# Side-chain swaps in a nanobody against an Aggregatilinea response regulator

The nanobody covers a surface of the Aggregatilinea response regulator built mostly from helices and loops, where acidic, hydrophobic and basic side chains lie close together. Every structure and binding outcome here is computed, and none is measured.

Target: MPKILVVEDDGDLLYLYGTVLTRRGYGIEPVKRSADALLHLTNEPFDLIILDIGMPDISGLRILEFTHGDARLKQIPVIVVSANEQNASSARAWGVQHFFVKPVKMQDLVTLVDRLLQSSGGETGQT

Starting nanobody: DVQLQASGGGSVQAGGSLRLSCVASQNVFSIAYMGWYRQVPGSQRERVALIGEDYTDLAGSVEGRFTISRDNAKNSIYLQMNNLKPEDSAVYYCRARYKGSYWGQGTQVTVSS

Numbering runs sequentially along each chain, with no antibody scheme. On the target, D9, D10 and D12 form an acidic cluster beside the helical residues L13, Y15, L16 and V20. A second stretch runs from the loop at K102, P103 and K105 into a helix at M106 and Q107. All swaps are in the binder, and each mutant is made from and compared with the working design, the best so far.

Problem 1. What does D54F, in CDR2, do to the starting design? Solution. It is predicted to diminish binding. The binder's D54 lies against target K105 and M106 and hydrogen-bonds to the backbone of M106 and Q107. Phenylalanine cannot make those bonds, which probably explains why the mutant cannot be placed reliably on the target.

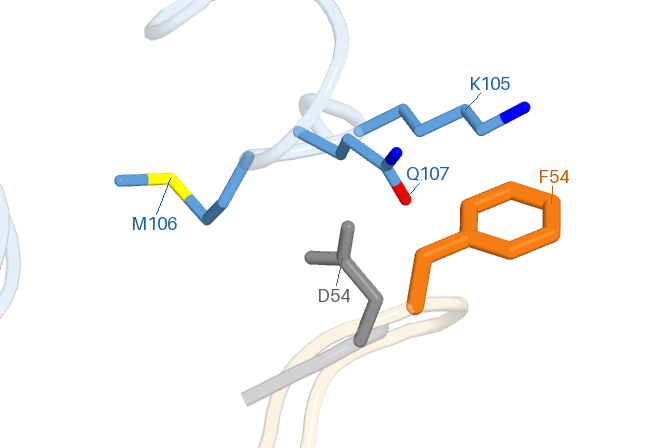
D54F near target K105, M106 and Q107, with the old side chain gray, the new one orange and target residues blue. Each close-up shows one of several predicted models, with close polar atoms joined by dashes; the text goes by what most predictions agree on, which may be fewer bonds.

Problem 2. How does E53M/D54W/R97K, spanning CDR2 and CDR3, fare? Solution. Predicted binding is weaker, and the binding position becomes uncertain. In the working design, E53 rests against target K105 and R97 forms salt bridges with target D9 and D10. Lysine keeps the charge at 97, but the acids at 53 and 54 both go. Losing D54 may be enough, though the swaps are not separated.

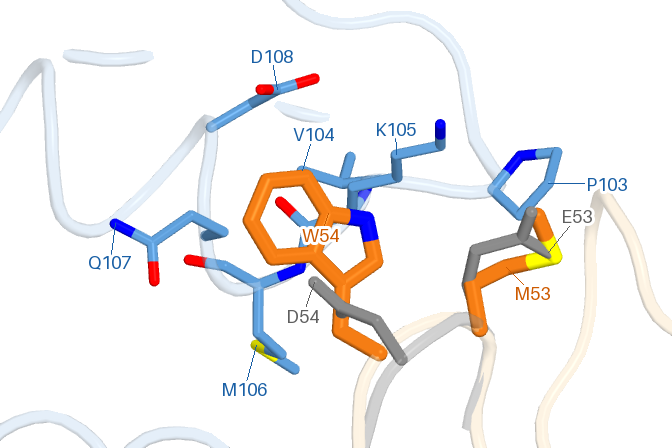
D54W and E53M laid onto the earlier design's pose, near target K105, M106 and Q107.

Problem 3. What follows from R95Q in CDR3? Solution. Predicted affinity is lower, with no dependable model of the complex. The binder's R95 forms salt bridges with target D10 and D12. Glutamine is polar but shorter and neutral, so the acidic cluster appears to need more than a hydrogen-bond donor.

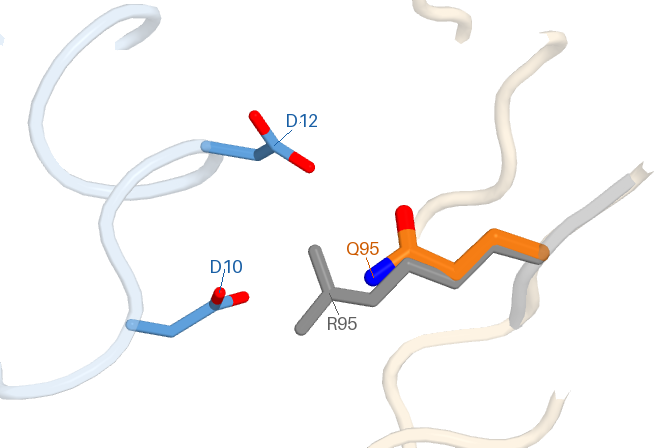
R95Q laid onto the earlier design's pose, beside target D10 and D12.

Problem 4. What is the effect of A32D in CDR1? Solution. It is predicted to boost binding greatly. Alanine has no consistent contact with the target, whereas aspartate lies against target K102 and forms a salt bridge with it. The gain plausibly comes from giving that lysine an oppositely charged partner. D32 is carried forward in the new working design.

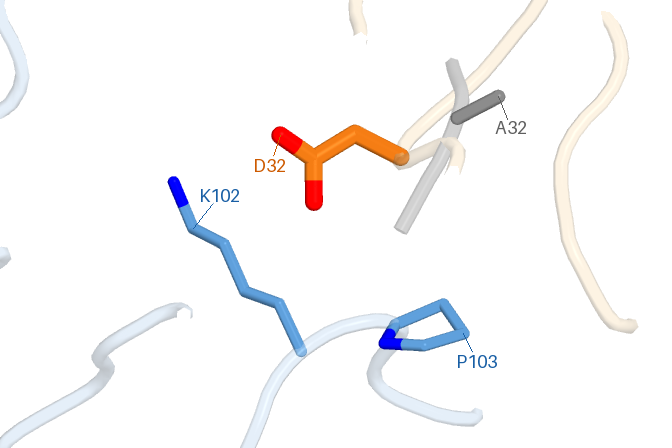
A32D beside target K102 and P103.

Problem 5. How does I31L/Y33N/R95T, in CDR1 and CDR3, compare? Solution. Predicted binding is much weaker, and no trustworthy pose emerges. The binder's I31 only grazes target P103, but Y33 now hydrogen-bonds to target D10 and lies against D10, D12 and L13. Asparagine gives up that broad ring, and threonine gives up the charge at 95. Either loss could account for the result.

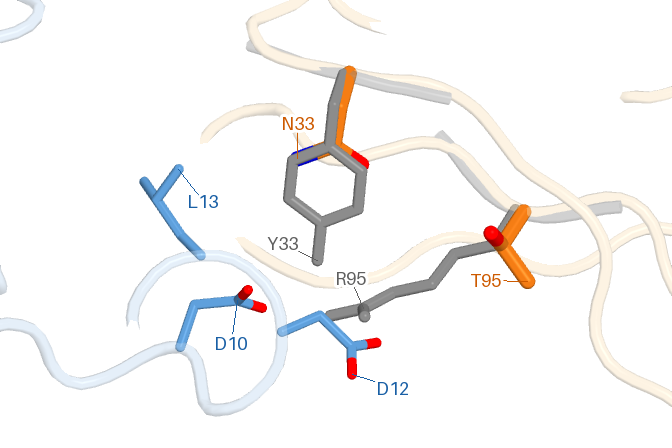
Y33N and R95T laid onto the earlier design's pose, near target D10, D12 and L13.

Problem 6. What happens with Y33F/D57V, in CDR1 and CDR2? Solution. Predicted affinity is essentially unchanged. F33 loses the hydrogen bond to target D10 but still covers D10, D12 and L13. V57 loses the hydrogen bond to target Y15, stays against Y15 and L16, and reaches T19, while the binder's L50 slips off L16. Neither bond seems essential, although gains and losses may cancel. The pair is not kept.

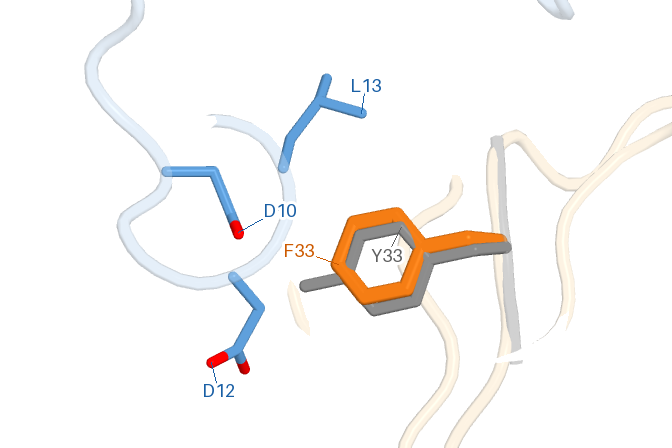
Y33F beside target D10, D12 and L13.

Problem 7. What does Y33V/D54N/Y55G do across CDR1 and CDR2? Solution. It is computed to be highly unfavorable, leaving the pose unresolved. Valine removes the ring at 33, asparagine removes the charge at 54, and glycine removes the side chain that covers target L16 and M106. With so much changed, no single swap can be blamed.

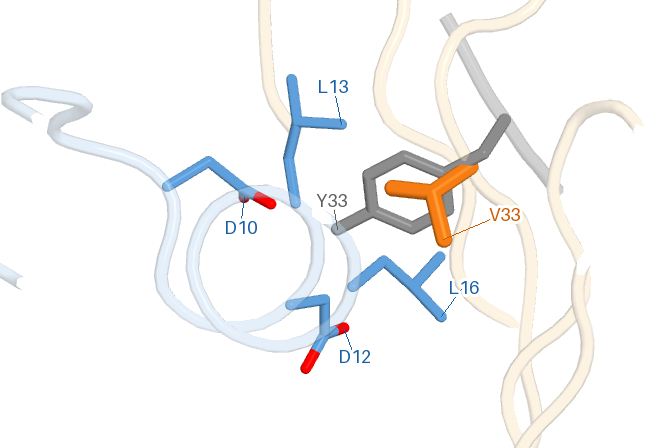
Y33V near target D10, D12, L13 and L16.

Problem 8. Where does I31T/Y55R/R95E, with a swap in each CDR, leave the design? Solution. Predicted affinity is far lower, and the mutant has no reliable placement. Glutamate at 95 would face target D10 and D12 with a like charge, and arginine at 55 would bring a charge to hydrophobic L16 and M106. Both are plausible causes, while the marginal position 31 is a less likely one.

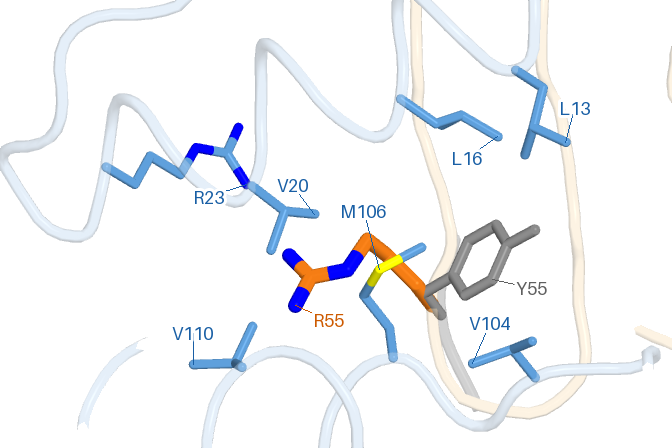
Y55R laid onto the earlier design's pose, near target L16, V20, R23 and M106.

Problem 9. What comes of I31Q/Y33K in CDR1? Solution. The pair is predicted to diminish binding sharply, and the modelled complex is uncertain. Lysine might seem suited to target D10 and D12, but Y33 also covers L13, and a flexible charged chain is probably a poor substitute for its flat ring. Q31 may contribute too.

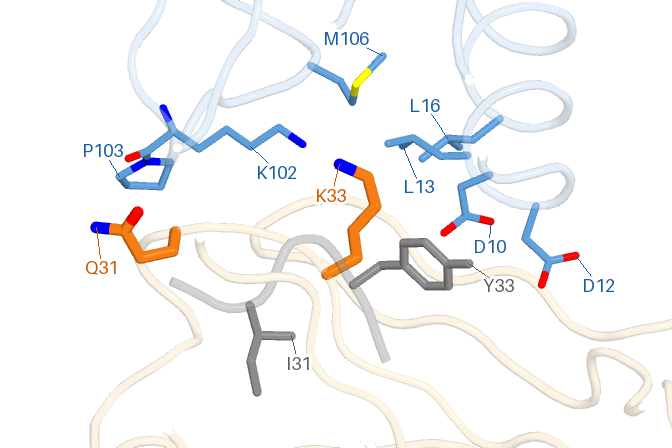
Y33K and I31Q near target D10, D12, L13 and P103.

Problem 10. And what of Y33R alone? Solution. Predicted binding is far weaker, again without a credible pose. Here the loss belongs to position 33. The binder's R47, R95 and R97 already serve the acidic cluster, so another arginine may crowd like charges together while giving up the aromatic surface against target L13.

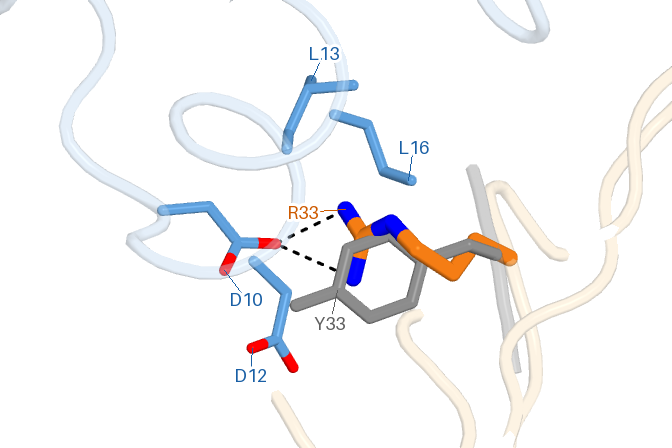
Y33R near target D10, D12, L13 and L16.

Problem 11. How does I31F/K99R, in CDR1 and CDR3, perform? Solution. Predicted affinity is higher. F31 brushes target P103 as lightly as isoleucine does, and R99 just reaches target A83, where lysine has no lasting contact. Such faint contacts do not explain the gain or show which swap supplies it. Both join the working design.

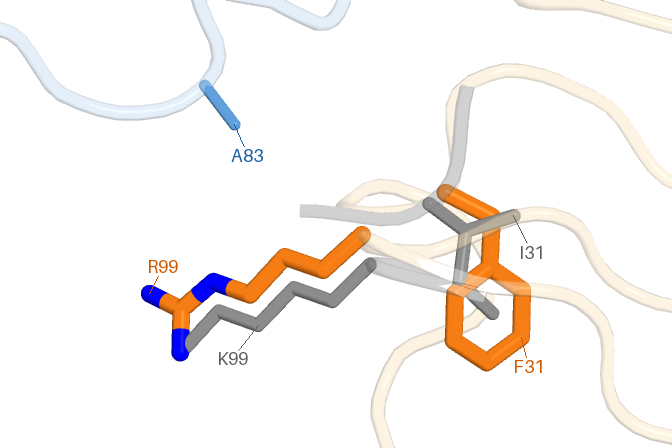
K99R and I31F, with target A83 drawn.

Problem 12. What does Y33T do in CDR1? Solution. It is computed to be unfavorable. Threonine keeps contact with target L13, which the binder's D32 now also touches, but it loses D10 and D12 and the hydrogen bond. Since mutant 6 tolerates losing that bond, the missing bulk of the ring is the likelier cause.

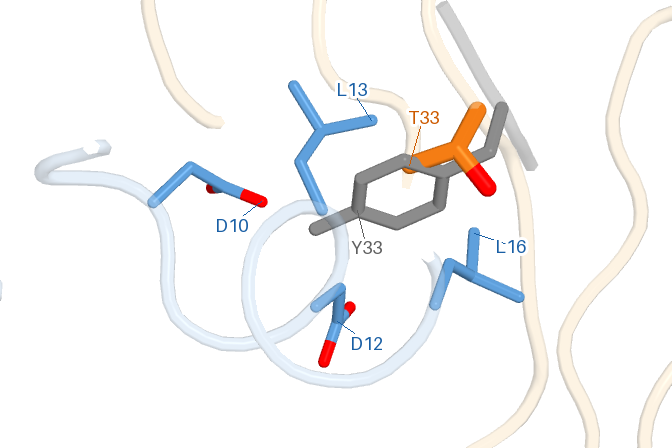
Y33T near target D10, D12, L13 and L16.

Problem 13. What is the result of F29S/Y33F/G52A, in CDR1 and CDR2? Solution. Predicted binding is stronger. F33 gives up the hydrogen bond but lies against target D10, D12, L13 and now L16, and the binder's D32 gains contact with L13. Position 29 skims target P103 before and after, and 52 has no consistent contact. Better hydrophobic packing is a reasonable guess, but Y33F also appears in the neutral mutant 6 and cannot take sole credit. All three swaps are carried forward.

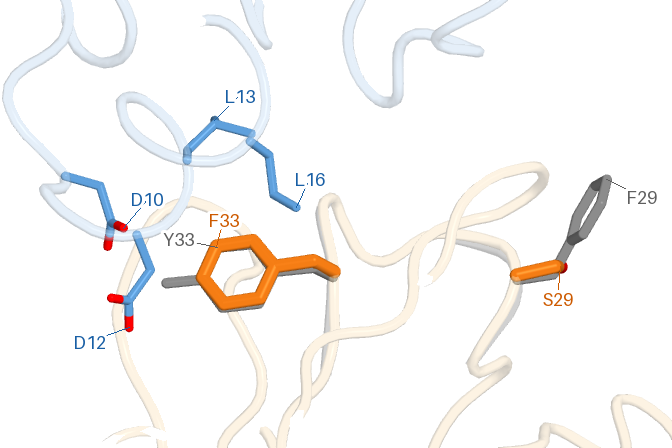
Y33F and F29S, with target D10, D12, L13 and L16 drawn.

Problem 14. How does L50N/R95N, in CDR2 and CDR3, turn out? Solution. Predicted affinity falls steeply, and the binder's placement is in doubt. L50 normally nestles against target D12, Y15 and L16. Asparagine offers a polar amide in place of that hydrophobic surface, and at 95 it cannot form salt bridges. Both swaps probably cost something.

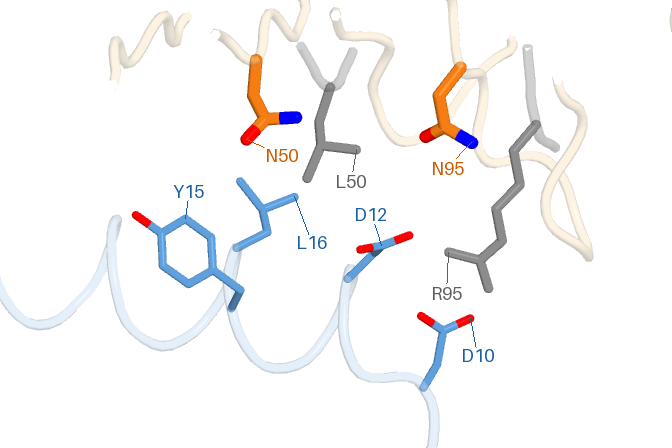
L50N and R95N near target D10, D12, Y15 and L16.

Problem 15. What about D54R/R95N, in the same two loops? Solution. This is computed to be strongly unfavorable. R54 merely grazes target Q107, and N95 has no stable contact. The binder's E53 takes over a backbone bond to target M106, but D32 loses its salt bridge to K102 and shifts from L13 toward P103, while L50 leaves Y15. The rearrangement apparently cannot replace the original charged contacts.

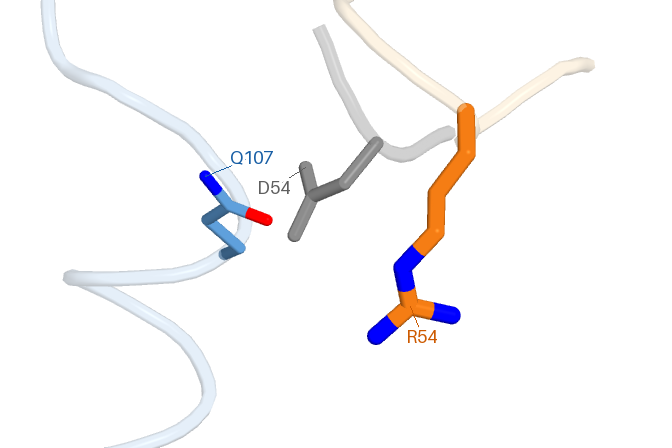
D54R near target Q107, with the old binder laid onto the new pose.

Problem 16. What does L50A do in CDR2? Solution. It is predicted to diminish binding substantially. Alanine still touches target L16 but no longer reaches D12 or Y15. The binder's D57 also loses its contact and hydrogen bond with Y15. Leucine's bulk thus seems both to fill this spot and to support a neighboring interaction.

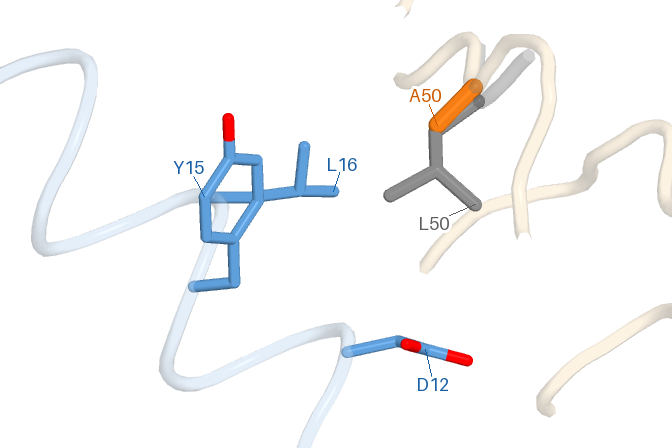
L50A beside target D12, Y15 and L16.

Problem 17. How does L50S/R97Y, in CDR2 and CDR3, compare? Solution. Predicted binding is much weaker, with no convincing docked arrangement. Serine is small and polar where leucine meets the target helix. Tyrosine removes the like charge near target K102, but also the salt bridges to D9 and D10. Shrinking position 50 is already costly in mutant 16, so the share due to R97Y is unknown.

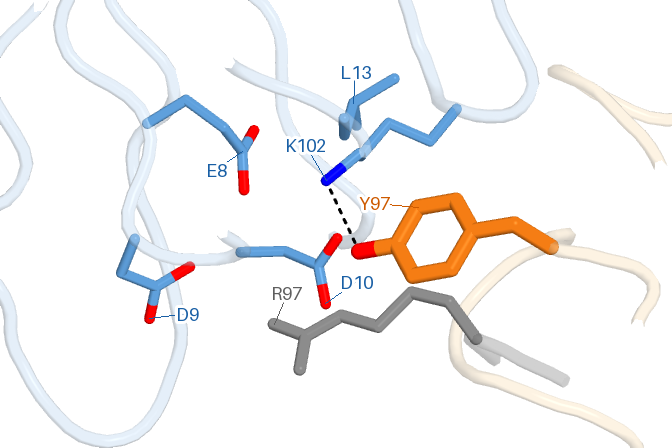
R97Y near target D9, D10, L13 and K102.

Problem 18. What is the effect of R95H in CDR3? Solution. Predicted affinity is far lower. Histidine, short and mostly neutral, makes no sustained contact where arginine pairs with target D10 and D12. The binder's D32 also loses its salt bridge to target K102, and L50 leaves D12. A new salt bridge from D57 to target R23 does not compensate, suggesting that R95 helps seat the whole interface.

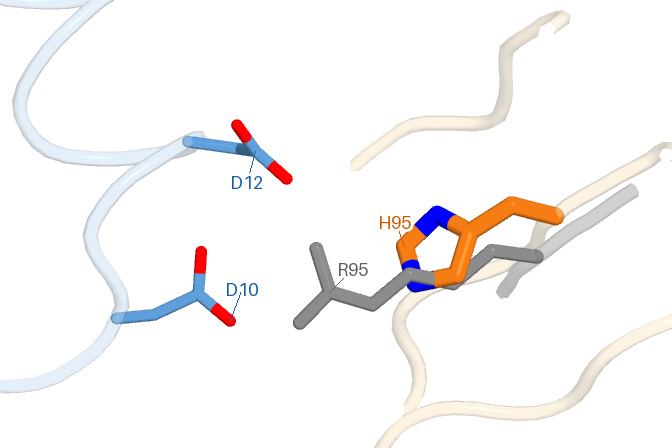
R95H near target D10 and D12.

Problem 19. What follows from F31W/D54K, in CDR1 and CDR2? Solution. The pair is predicted to diminish binding greatly. W31 stays at the fringe of target P103, while K54 loses the backbone bonds and only brushes Q107. The binder's A52 and E53 engage target M106, but D32 trades K102 for P103 and F33 leaves D10. Charge reversal near target K105 is the likelier cause, though it is not isolated.

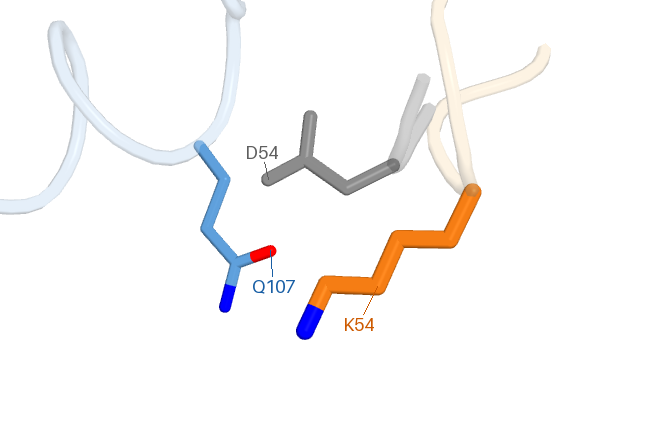
D54K near target Q107, with the old binder laid onto the new pose.

The best design overall is mutant 13, which differs from the start by F29S/I31F/A32D/Y33F/G52A/K99R. Its predicted binding is far stronger than the starting design's, and its interface is modelled with confidence.

Final nanobody: DVQLQASGGGSVQAGGSLRLSCVASQNVSSFDFMGWYRQVPGSQRERVALIAEDYTDLAGSVEGRFTISRDNAKNSIYLQMNNLKPEDSAVYYCRARYRGSYWGQGTQVTVSS

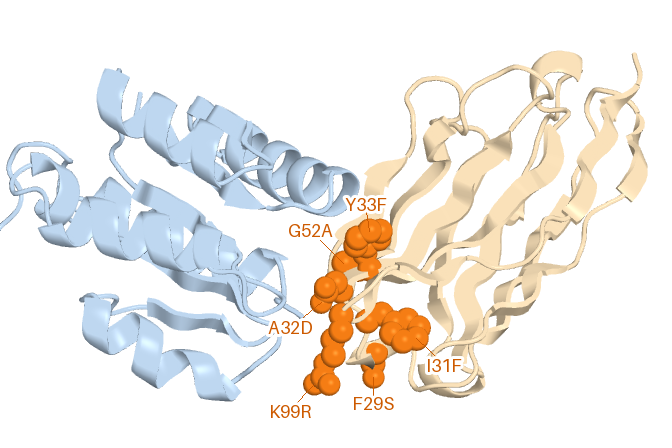
The final complex, with the target pale blue, the binder pale orange and side chains that differ from the start as orange spheres.

The predictions favor a binder that matches the target's charges on either side of a hydrophobic patch. The acidic cluster wants arginine at binder position 95, where every mutant with a replacement fares worse. R97, R47 and Y37 also engage these acids, but R97 changes only alongside other swaps and the other two are untested. Across the site, the predictions favor aspartate at 32 for target K102, and aspartate at 54 for the backbone of M106 and Q107, whose exposed amides at the start of a helix should suit a small acid.

In between, they favor an aromatic ring at 33 over target L13, with the hydroxyl optional, and leucine at 50 against Y15 and L16. Y55 covers target L16, V20 and M106 and hydrogen-bonds to R23, though its value is never isolated. Position 57 appears more tolerant, and the swaps at 29, 31, 52 and 99 have no clear individual role. The changes to avoid are removing the charge at 95, putting aromatic or basic residues at 54, shrinking 50, and replacing the ring at 33 with a small or positively charged side chain.